User: A lysine sits among hydrophobic residues on the helical side of this target, the antibiotic biosynthesis monooxygenase from Proteiniphilum sp. X52. How does my nanobody meet that surface?

Target: MAEIEVHSEQLEAYLAAAKEIQQKSLAEEPGVLCLFATQMKEDNNSFRILEIYASQEAYQHHIQTAHFQKYKQGTLHMVKSLKLQDLTPLDRETMKSIFKRMK

Starting nanobody: QVQLVESGGGLVQAGDSLRLSCAASGRTFGILVMAWFRQAPGKEREFVAAIDWLAGGTYYADSVRGRFTISKDNAKNTVNLRMNSLKSEDTAIYYCAASKEVVFSDIYSSIRYNYWGQGTQVTVSS

Backbone model:
């Protein structure tokens, strides 16, 4: 889980950069299983991103890609704060069904 | 849950170079920044340098800019501080620090770092 706050004057630029990295990561990296980005309703500048990787090696590969590094360096001035949390999935079988119901 | 261990301190003469190393172990996932701070006797702990763990961007105190270089090795979970042109003013205990949260406007403040090493003494004689 990534928790991100951006400077308000950078919001539009950040949304564009975030969309690009998410699309490219999912298209080019089979080890990136989920990048589910959400924006807080009460604070437009705050985001919660659920990230699921196939393995620790898949995560290490992701952060070393050219598209991740371009995103990270290009957005440094936009990001006010960042926090990463390591989470355990509770039920992998039920997780397979969660996204099947989204239309 | 993160352990930080510094090495490379010692006694050197003014103008010499020294390389500090810090190894991170334990639950290191989510580290976003690693930094060096220093504390001379009777003084407050002061920022020296920091590195963005993911992007590799570097930050330096004005007093060390151009003389010190911070670098990282993600494969070994280590951060290094190469110190050139050492001065007597650089005499201090040097601490490695890390955080799993970063506020970029406040990267130089010690309160933002949750994990600390034991420190390594650097002494620069004239």
């Amino acid at each position: 889980m990534a928790e991100i706050e951006v400077h308000s004057e950078q919001l539009e630029a950040y949304l564009a950069a975030a969309k690009e990295i998410q699309q490219k990561s999912l298209a080019e990296e089979p080890g990136v299983l989920c990048l589910f980005a959400t924006q807080m309703k009460e604070d437009n500048n705050s985001f919660r991103i659920l990230e699921i990787y196939a393995s620790q090696e898949a995560y290490q590969h992701h952060i070393q890609t050219a598209h991740f590094q371009k995103y990270k360096q290009g957005t440094l001035h936009m990001v006010k704060s960042l926090k990463l949390q390591d989470l355990t999935p509770l039920d992998r079988e039920t997780m397979k069904s969660i996204f099947k119901r989204m239309k | 849950q993160v352990q930080l261990v510094e090495s490379g301190g010692g006694l050197v003469q003014a103008g010499d170079s020294l390389r500090l190393s810090c190894a991170a172990s334990g639950r290191t996932f989510g580290i976003l920044v690693m930094a060096w701070f220093r504390q001379a006797p009777g003084k407050e702990r002061e920022f020296v340098a920091a590195i963005d763990w993911l992007a590799g961007g570097t930050y330096y105190a004005d007093s060390v800019r151009g003389r010190f270089t911070i670098s990282k090795d993600n494969a070994k979970n280590t951060v290094n501080l190469r110190m050139n042109s050492l001065k007597s003013e650089d005499t201090a205990i040097y601490y490695c620090a890390a955080s799993k949260e970063v506020v970029f406007s406040d990267i130089y403040s010690s309160i933002r770092y949750n994990y600390w090493g034991q420190g390594t003494q650097v002494t620069v004689s004239s």

Expert: The structures and binding outcomes here are all predictions, with no measured affinities behind them. Numbering runs sequentially along each chain, not by an antibody scheme.

That lysine is the target's K72. The binder's CDR2 lies against it and nearby helical residues, CDR1 reaches target Y59, D86 and L82 to L84, and CDR3 pairs its backbone with the target strand from K80 to L84.

User: Is a trial of L to R at position 32 with A to E at 55 deleterious to binding?

Expert: Yes, severely so in the prediction. Binder L32 packs against target L82, K83 and L84, while A55 rests on K72. The variant has no reliable pose. Crowding these spots with long, charged side chains may be the cause, but neither substitution is isolated.

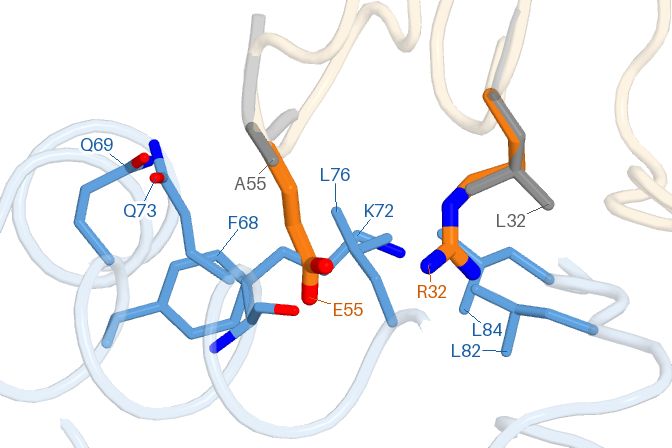
L32R and A55E overlaid on the earlier pose near target K72, Q73, L82 and L84, with old side chains gray, new ones orange and target residues blue. Only one of the repeated predictions is pictured each time, with dashes for its possible hydrogen bonds; only those that persist from model to model count as bonds in the text.

User: Sort G to R at position 30 with D to Y at 52: stronger binder, weaker binder or no change?

Expert: A much weaker predicted binder. Originally, binder G30 only grazes target L84, and D52 grazes K72 and L76. Both replacements are bulkier, and the complex cannot be placed with confidence.

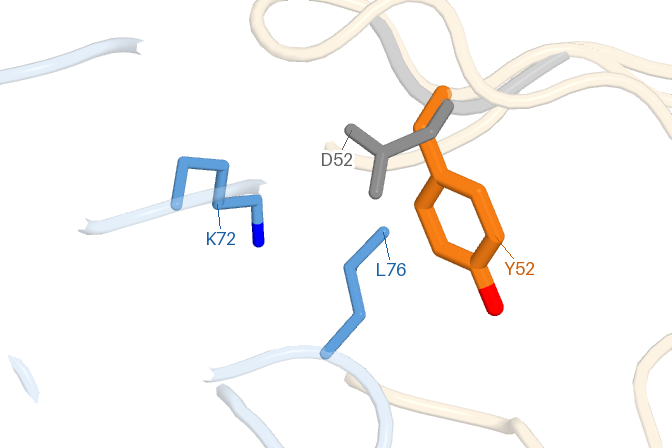
D52Y overlaid on the earlier pose beside target K72 and L76.

User: Which binds more tightly, the starting design or G to T at position 57?

Expert: The variant, as modelled. The glycine makes no lasting contact, whereas threonine packs against target L76, plausibly using its methyl group to cover the leucine. T57 carries forward in the best design so far.

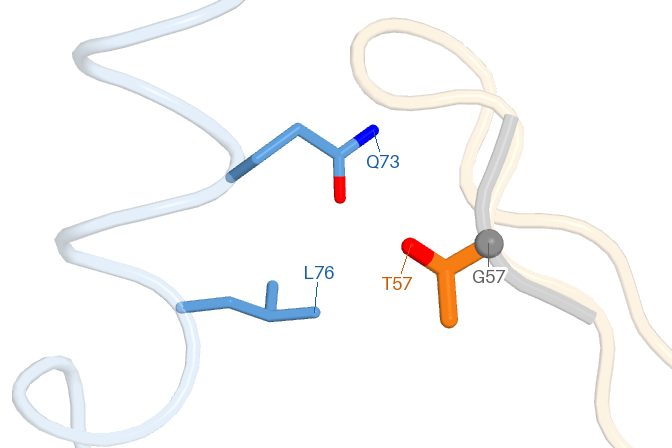
G57T with target Q73 and L76.

User: Does F to S at position 29 with F to E at 104 tighten or loosen the complex?

Expert: It loosens the computed complex. Serine gives up the packing of binder F29 on target Y59 and D86. Glutamate keeps the backbone hydrogen bond to target K80 and lies against it, but leaves L76 and V79. Binder T57 also loses L76. Reduced hydrophobic contact is a likely cost.

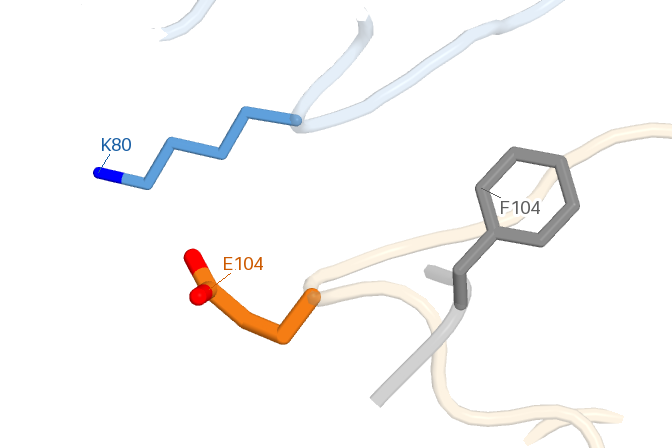
F104E beside target K80, with the old binder overlaid on the new pose.

User: Is F to L at position 29 harmful?

Expert: No, it is predicted to be about neutral. Leucine packs on target Y59 and D86 just as phenylalanine does, so the ring seems dispensable. F29 stays for now.

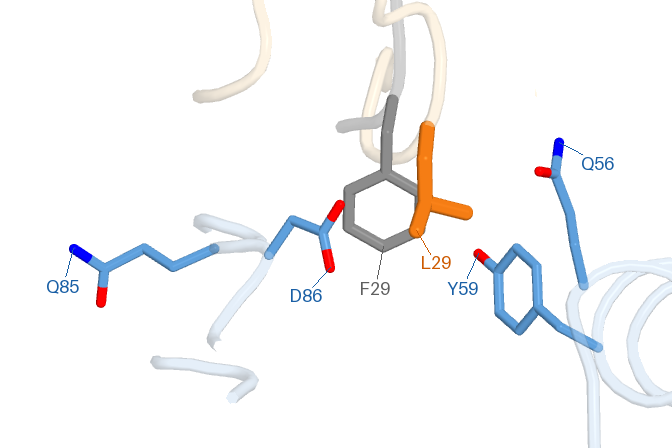
F29L with target Q56, Y59, Q85 and D86.

User: Stronger, weaker or unchanged for D to Y at position 52 alone?

Expert: Far weaker, by prediction. The aspartate's light contact with target K72 and L76 gives way to no dependable pose, so this substitution suffices to disrupt the model. Tyrosine may be too large, and it removes a negative charge near the lysine.

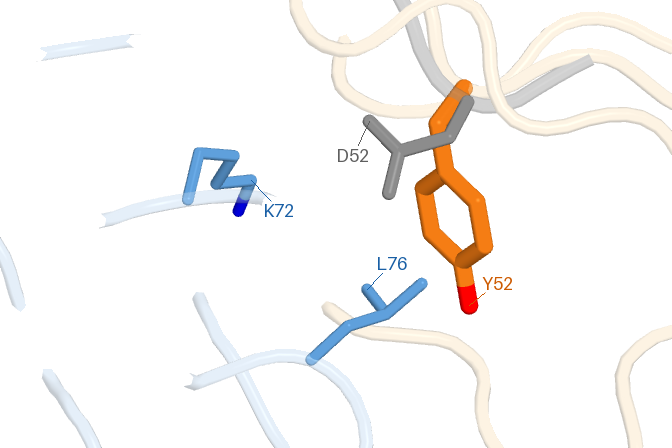
D52Y alone, overlaid on the earlier pose near target K72 and L76.

User: Compare F to M at position 29 with the best design so far. Which holds more tightly?

Expert: Neither; they look equivalent in the model. Methionine drops the contact with target D86 but keeps Y59, suggesting that hydrophobic packing on the tyrosine matters more. It is not adopted.

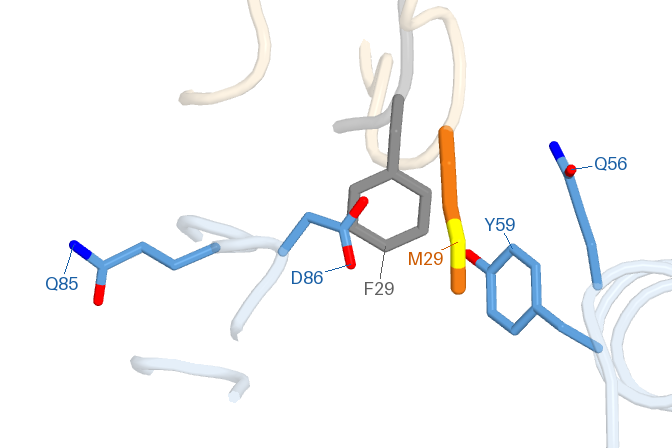
F29M with target Q56, Y59, Q85 and D86.

User: Is the complex tighter or looser with F to R at position 29 and F to I at 104?

Expert: Much looser, as computed. Arginine gains a hydrogen bond to target Q56 and a salt bridge with D86, but leaves Y59. Isoleucine keeps the backbone bond to target K80 without packing on L76 or V79. The new polar contacts apparently cannot make up for the combined loss.

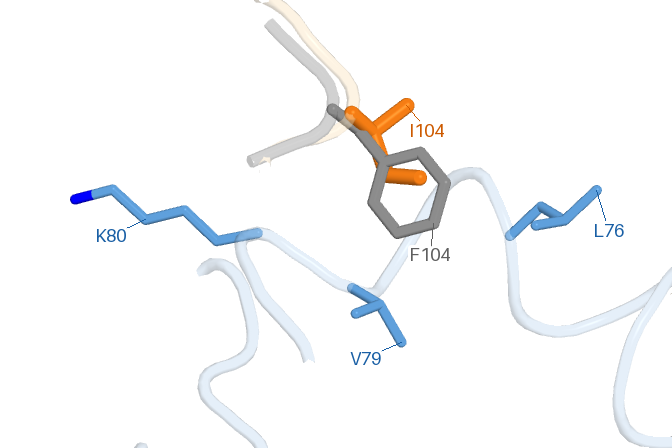
F104I with target L76, V79 and K80.

User: Does A to V at position 55 hurt binding?

Expert: No, the predicted effect is about neutral. Alanine packs on target K72 and hydrogen-bonds through its backbone to Q73. Valine packs on both but lacks that bond, perhaps an even trade. A55 remains.

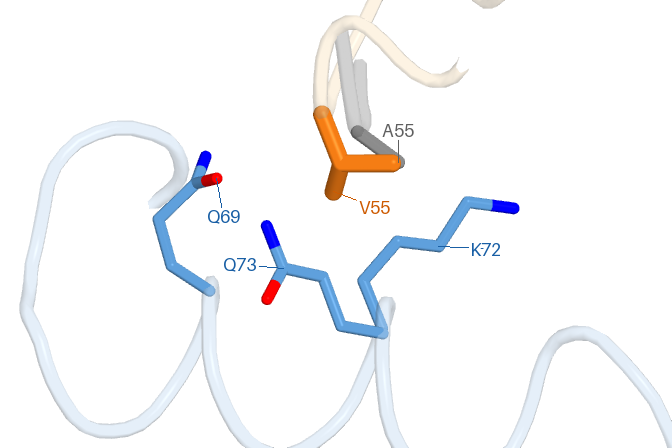
A55V with target Q69, K72 and Q73.

User: Which bin takes G to Y at position 30 with V to M at 102: stronger, weaker or unchanged?

Expert: Weaker, in the prediction. Tyrosine packs on target L84, which glycine only brushes, and methionine preserves valine's backbone bond to L82. Binder R27 even gains a salt bridge with target D86. These contacts do not explain the decline.

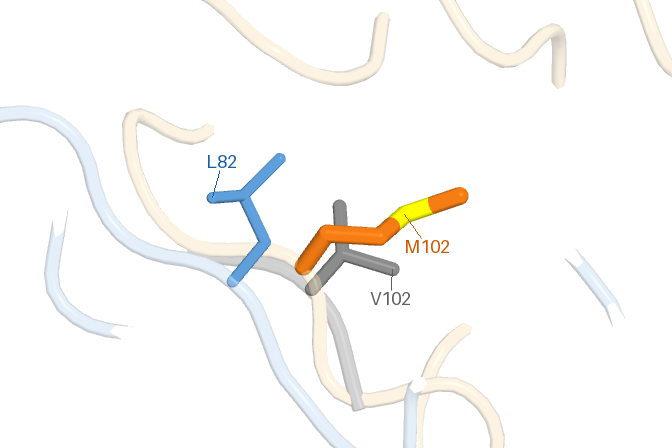
V102M beside target L82.

User: Which binds better, the best design so far or L to R at position 32 with E to N at 101?

Expert: The best design so far, by a wide predicted margin. Binder L32 and E101 both touch target K83, and the variant has no trustworthy pose. Adding positive charge and removing negative charge beside a lysine could be unfavorable. Both trials containing R32 fare badly, though neither tests it alone.

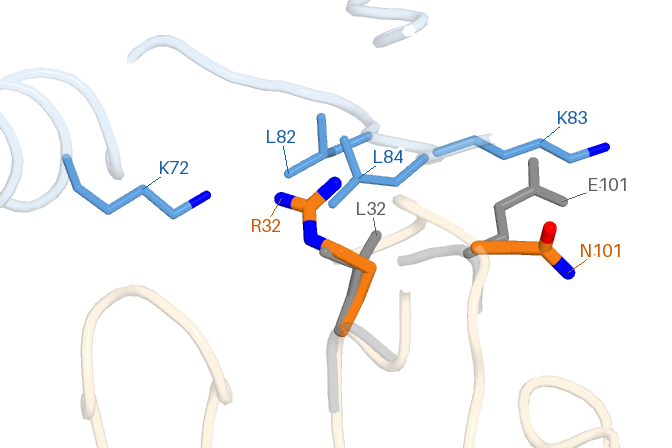
L32R and E101N overlaid on the earlier pose near target L82, K83 and L84.

User: Do D to M at position 52 and V to T at 102 tighten or loosen things?

Expert: They greatly loosen the modelled complex, leaving its arrangement uncertain. Binder D52 lies near target K72, and V102 pairs with the backbone of L82. Methionine's bulk and lack of charge would echo the tyrosine result, but threonine may contribute too.

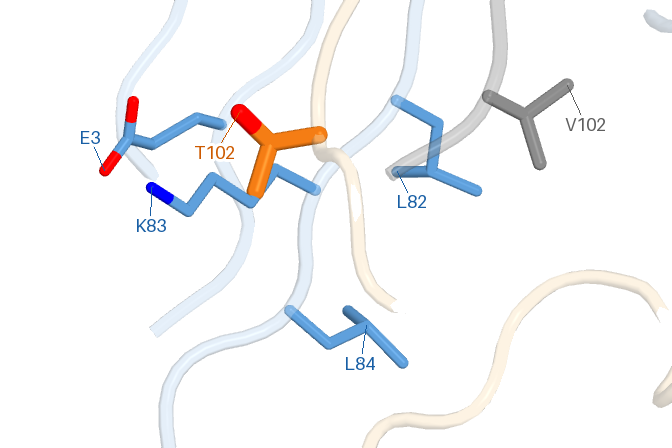
V102T overlaid on the earlier pose near target E3, L82, K83 and L84.

User: Is D to N at position 52 with K to V at 100 detrimental?

Expert: Yes, predicted binding falls. Asparagine still skims target L76 but no longer K72, and valine loses the lysine's faint contact with target L82. Binder L32 leaves target K83, while F29 gains L84 and Q85. Asparagine is close to aspartate in size, hinting that charge matters, although V100 confounds the comparison.

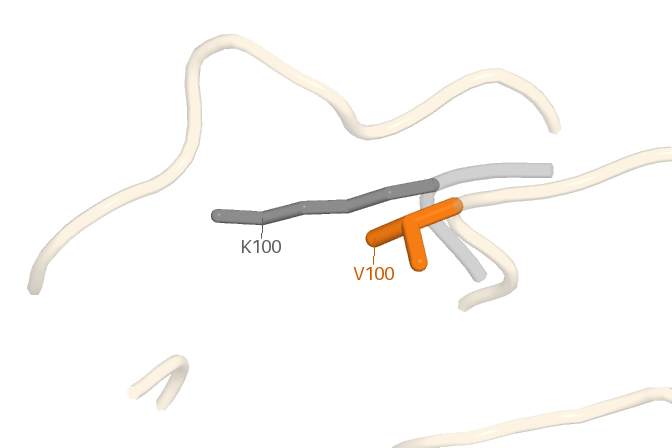
K100V, with no target residue close enough to be drawn.

User: Classify L to P at position 54 with A to P at 55: stronger, weaker or no change?

Expert: Weaker, according to the model. Binder L54 packs on target I63, F68 and K72 and makes a backbone hydrogen bond to Q69; proline retains only F68. Binder P55 touches target K72 and Q73 but loses the bond to Q73, and T57 leaves L76. Proline has no backbone NH and restricts the loop, which may explain these losses.

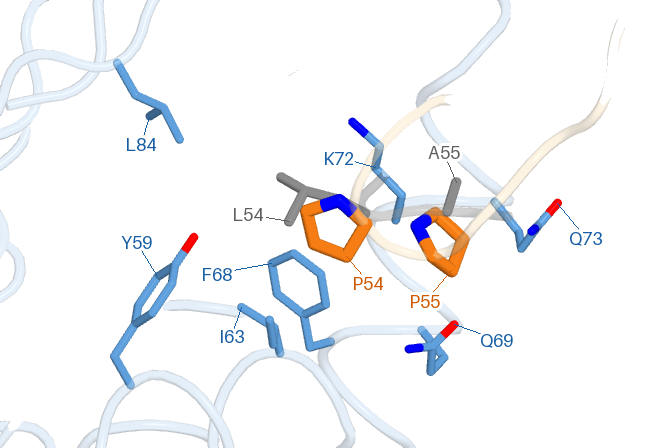
L54P and A55P with target I63, F68, Q69, K72 and Q73.

User: Set F to L at position 29 plus A to G at 55 against the best design so far. Which is tighter?

Expert: The variant is predicted to be. Leucine keeps target Y59 and D86. Glycine keeps the backbone bond to Q73, though neither it nor binder L54 now packs on K72. Since leucine alone is neutral, the gain points to glycine, perhaps through a more relaxed loop. Both substitutions carry forward.

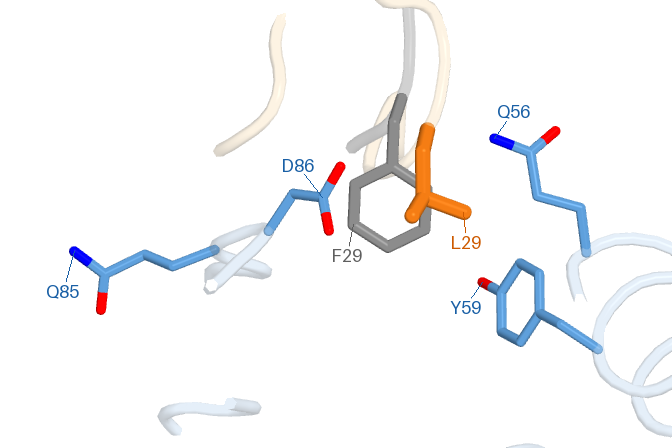
F29L, from the double substitution, with target Q56, Y59, Q85 and D86.

User: Tighter or looser with L to Y at position 54 and G to Q at 55?

Expert: Far looser in the model. Tyrosine keeps target I63 and F68, adds Y59 and L84, and hydrogen-bonds to Y59. Glutamine packs on target K72. However, the backbone bonds to Q69 and Q73 disappear, as do binder T57's contact with L76 and a salt bridge that binder D52 makes with K72 in the best design so far. The extra bulk probably displaces CDR2.

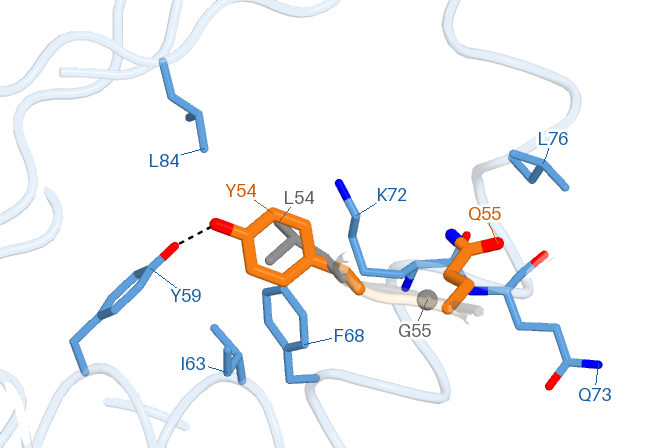
L54Y and G55Q with target Y59, I63, F68, K72, Q73 and L76.

User: Is L to G at position 29 with Y to Q at the binder's own position 59 deleterious?

Expert: Yes, it is expected to weaken binding greatly. Glycine loses the packing on the target's Y59 and hardly reaches D86. Glutamine loses the binder tyrosine's slight contact with target L76. Either could matter, though the first fits a preference for a hydrophobic side chain at 29.

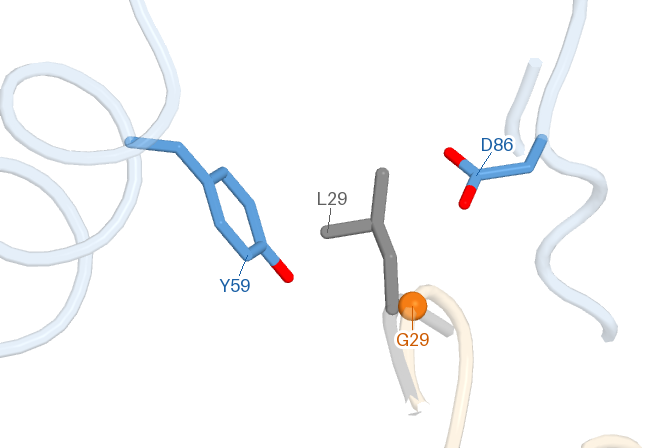
L29G with target Y59 and D86.

User: Where does F to Y at position 104 with S to E at 109 fall: stronger, weaker or unchanged?

Expert: A stronger predicted binder. Tyrosine keeps the packing on target L76 and V79 and the backbone bond to K80, and adds a hydrogen bond to K72. Binder L54 also regains K72. Neither residue at 109 makes steady contact, so the hydroxyl is an appealing explanation, but it is not isolated. Both substitutions are kept.

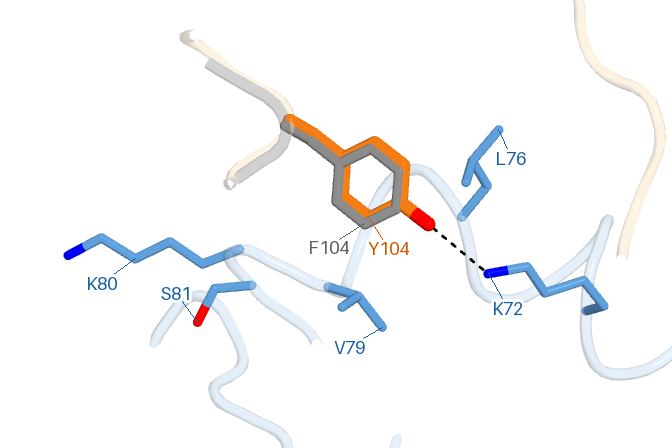
F104Y with target K72, L76, V79, K80 and S81.

User: Which grips more tightly, the best design so far or Y to D at position 104?

Expert: The best design so far, and the computed gap is large. Aspartate stays bonded to the backbone of target K80 and gains a hydrogen bond to H7, but abandons K72, L76 and V79. Binder K100 loses its backbone bond to target L84, and V102 its packing on L82. The ring seems to anchor CDR3.

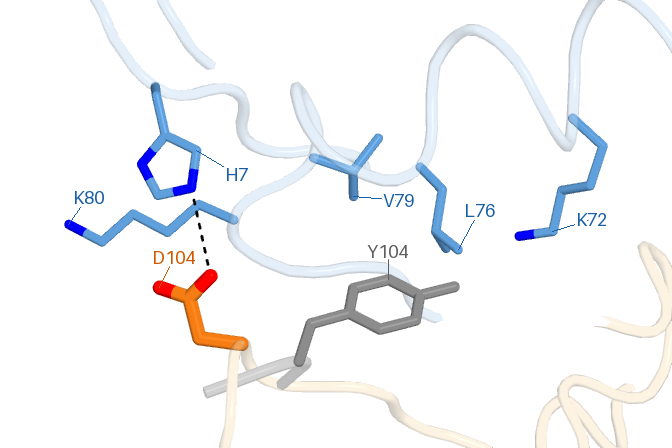
Y104D with target H7, K72, L76, V79 and K80.

User: Which design is best overall, and what does this target want?

Expert: The design combining F29L, A55G, G57T, F104Y and S109E has a confidently modelled interface and far better predicted binding than the start.

Final nanobody: QVQLVESGGGLVQAGDSLRLSCAASGRTLGILVMAWFRQAPGKEREFVAAIDWLGGTTYYADSVRGRFTISKDNAKNTVNLRMNSLKSEDTAIYYCAASKEVVYSDIYESIRYNYWGQGTQVTVSS

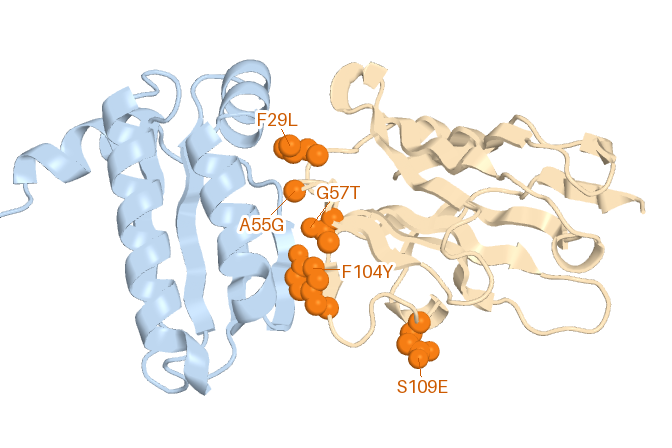
The whole final complex, with the target pale blue, the binder pale orange and side chains that differ from the start as orange spheres.

The predictions favor hydrophobic packing supported by backbone hydrogen bonds. In CDR1, they prefer leucine, phenylalanine or methionine at 29 against target Y59, and retain L32 against target L82 to L84. In CDR2, they favor D52 paired with target K72, L54 against I63 and F68, glycine at 55 beside Q73, and threonine at 57 on L76. In CDR3, binder K100, V102 and Y104 pair with the target strand, E101 lies against K83, and the ring at 104 covers L76 and V79 while its hydroxyl reaches K72.

The clearest things to avoid are tyrosine at 52 and aspartate at 104. Paired substitutions also caution against arginine at 32, tiny or polar residues at 29, other replacements of D52, and prolines or added bulk at 54 and 55 together.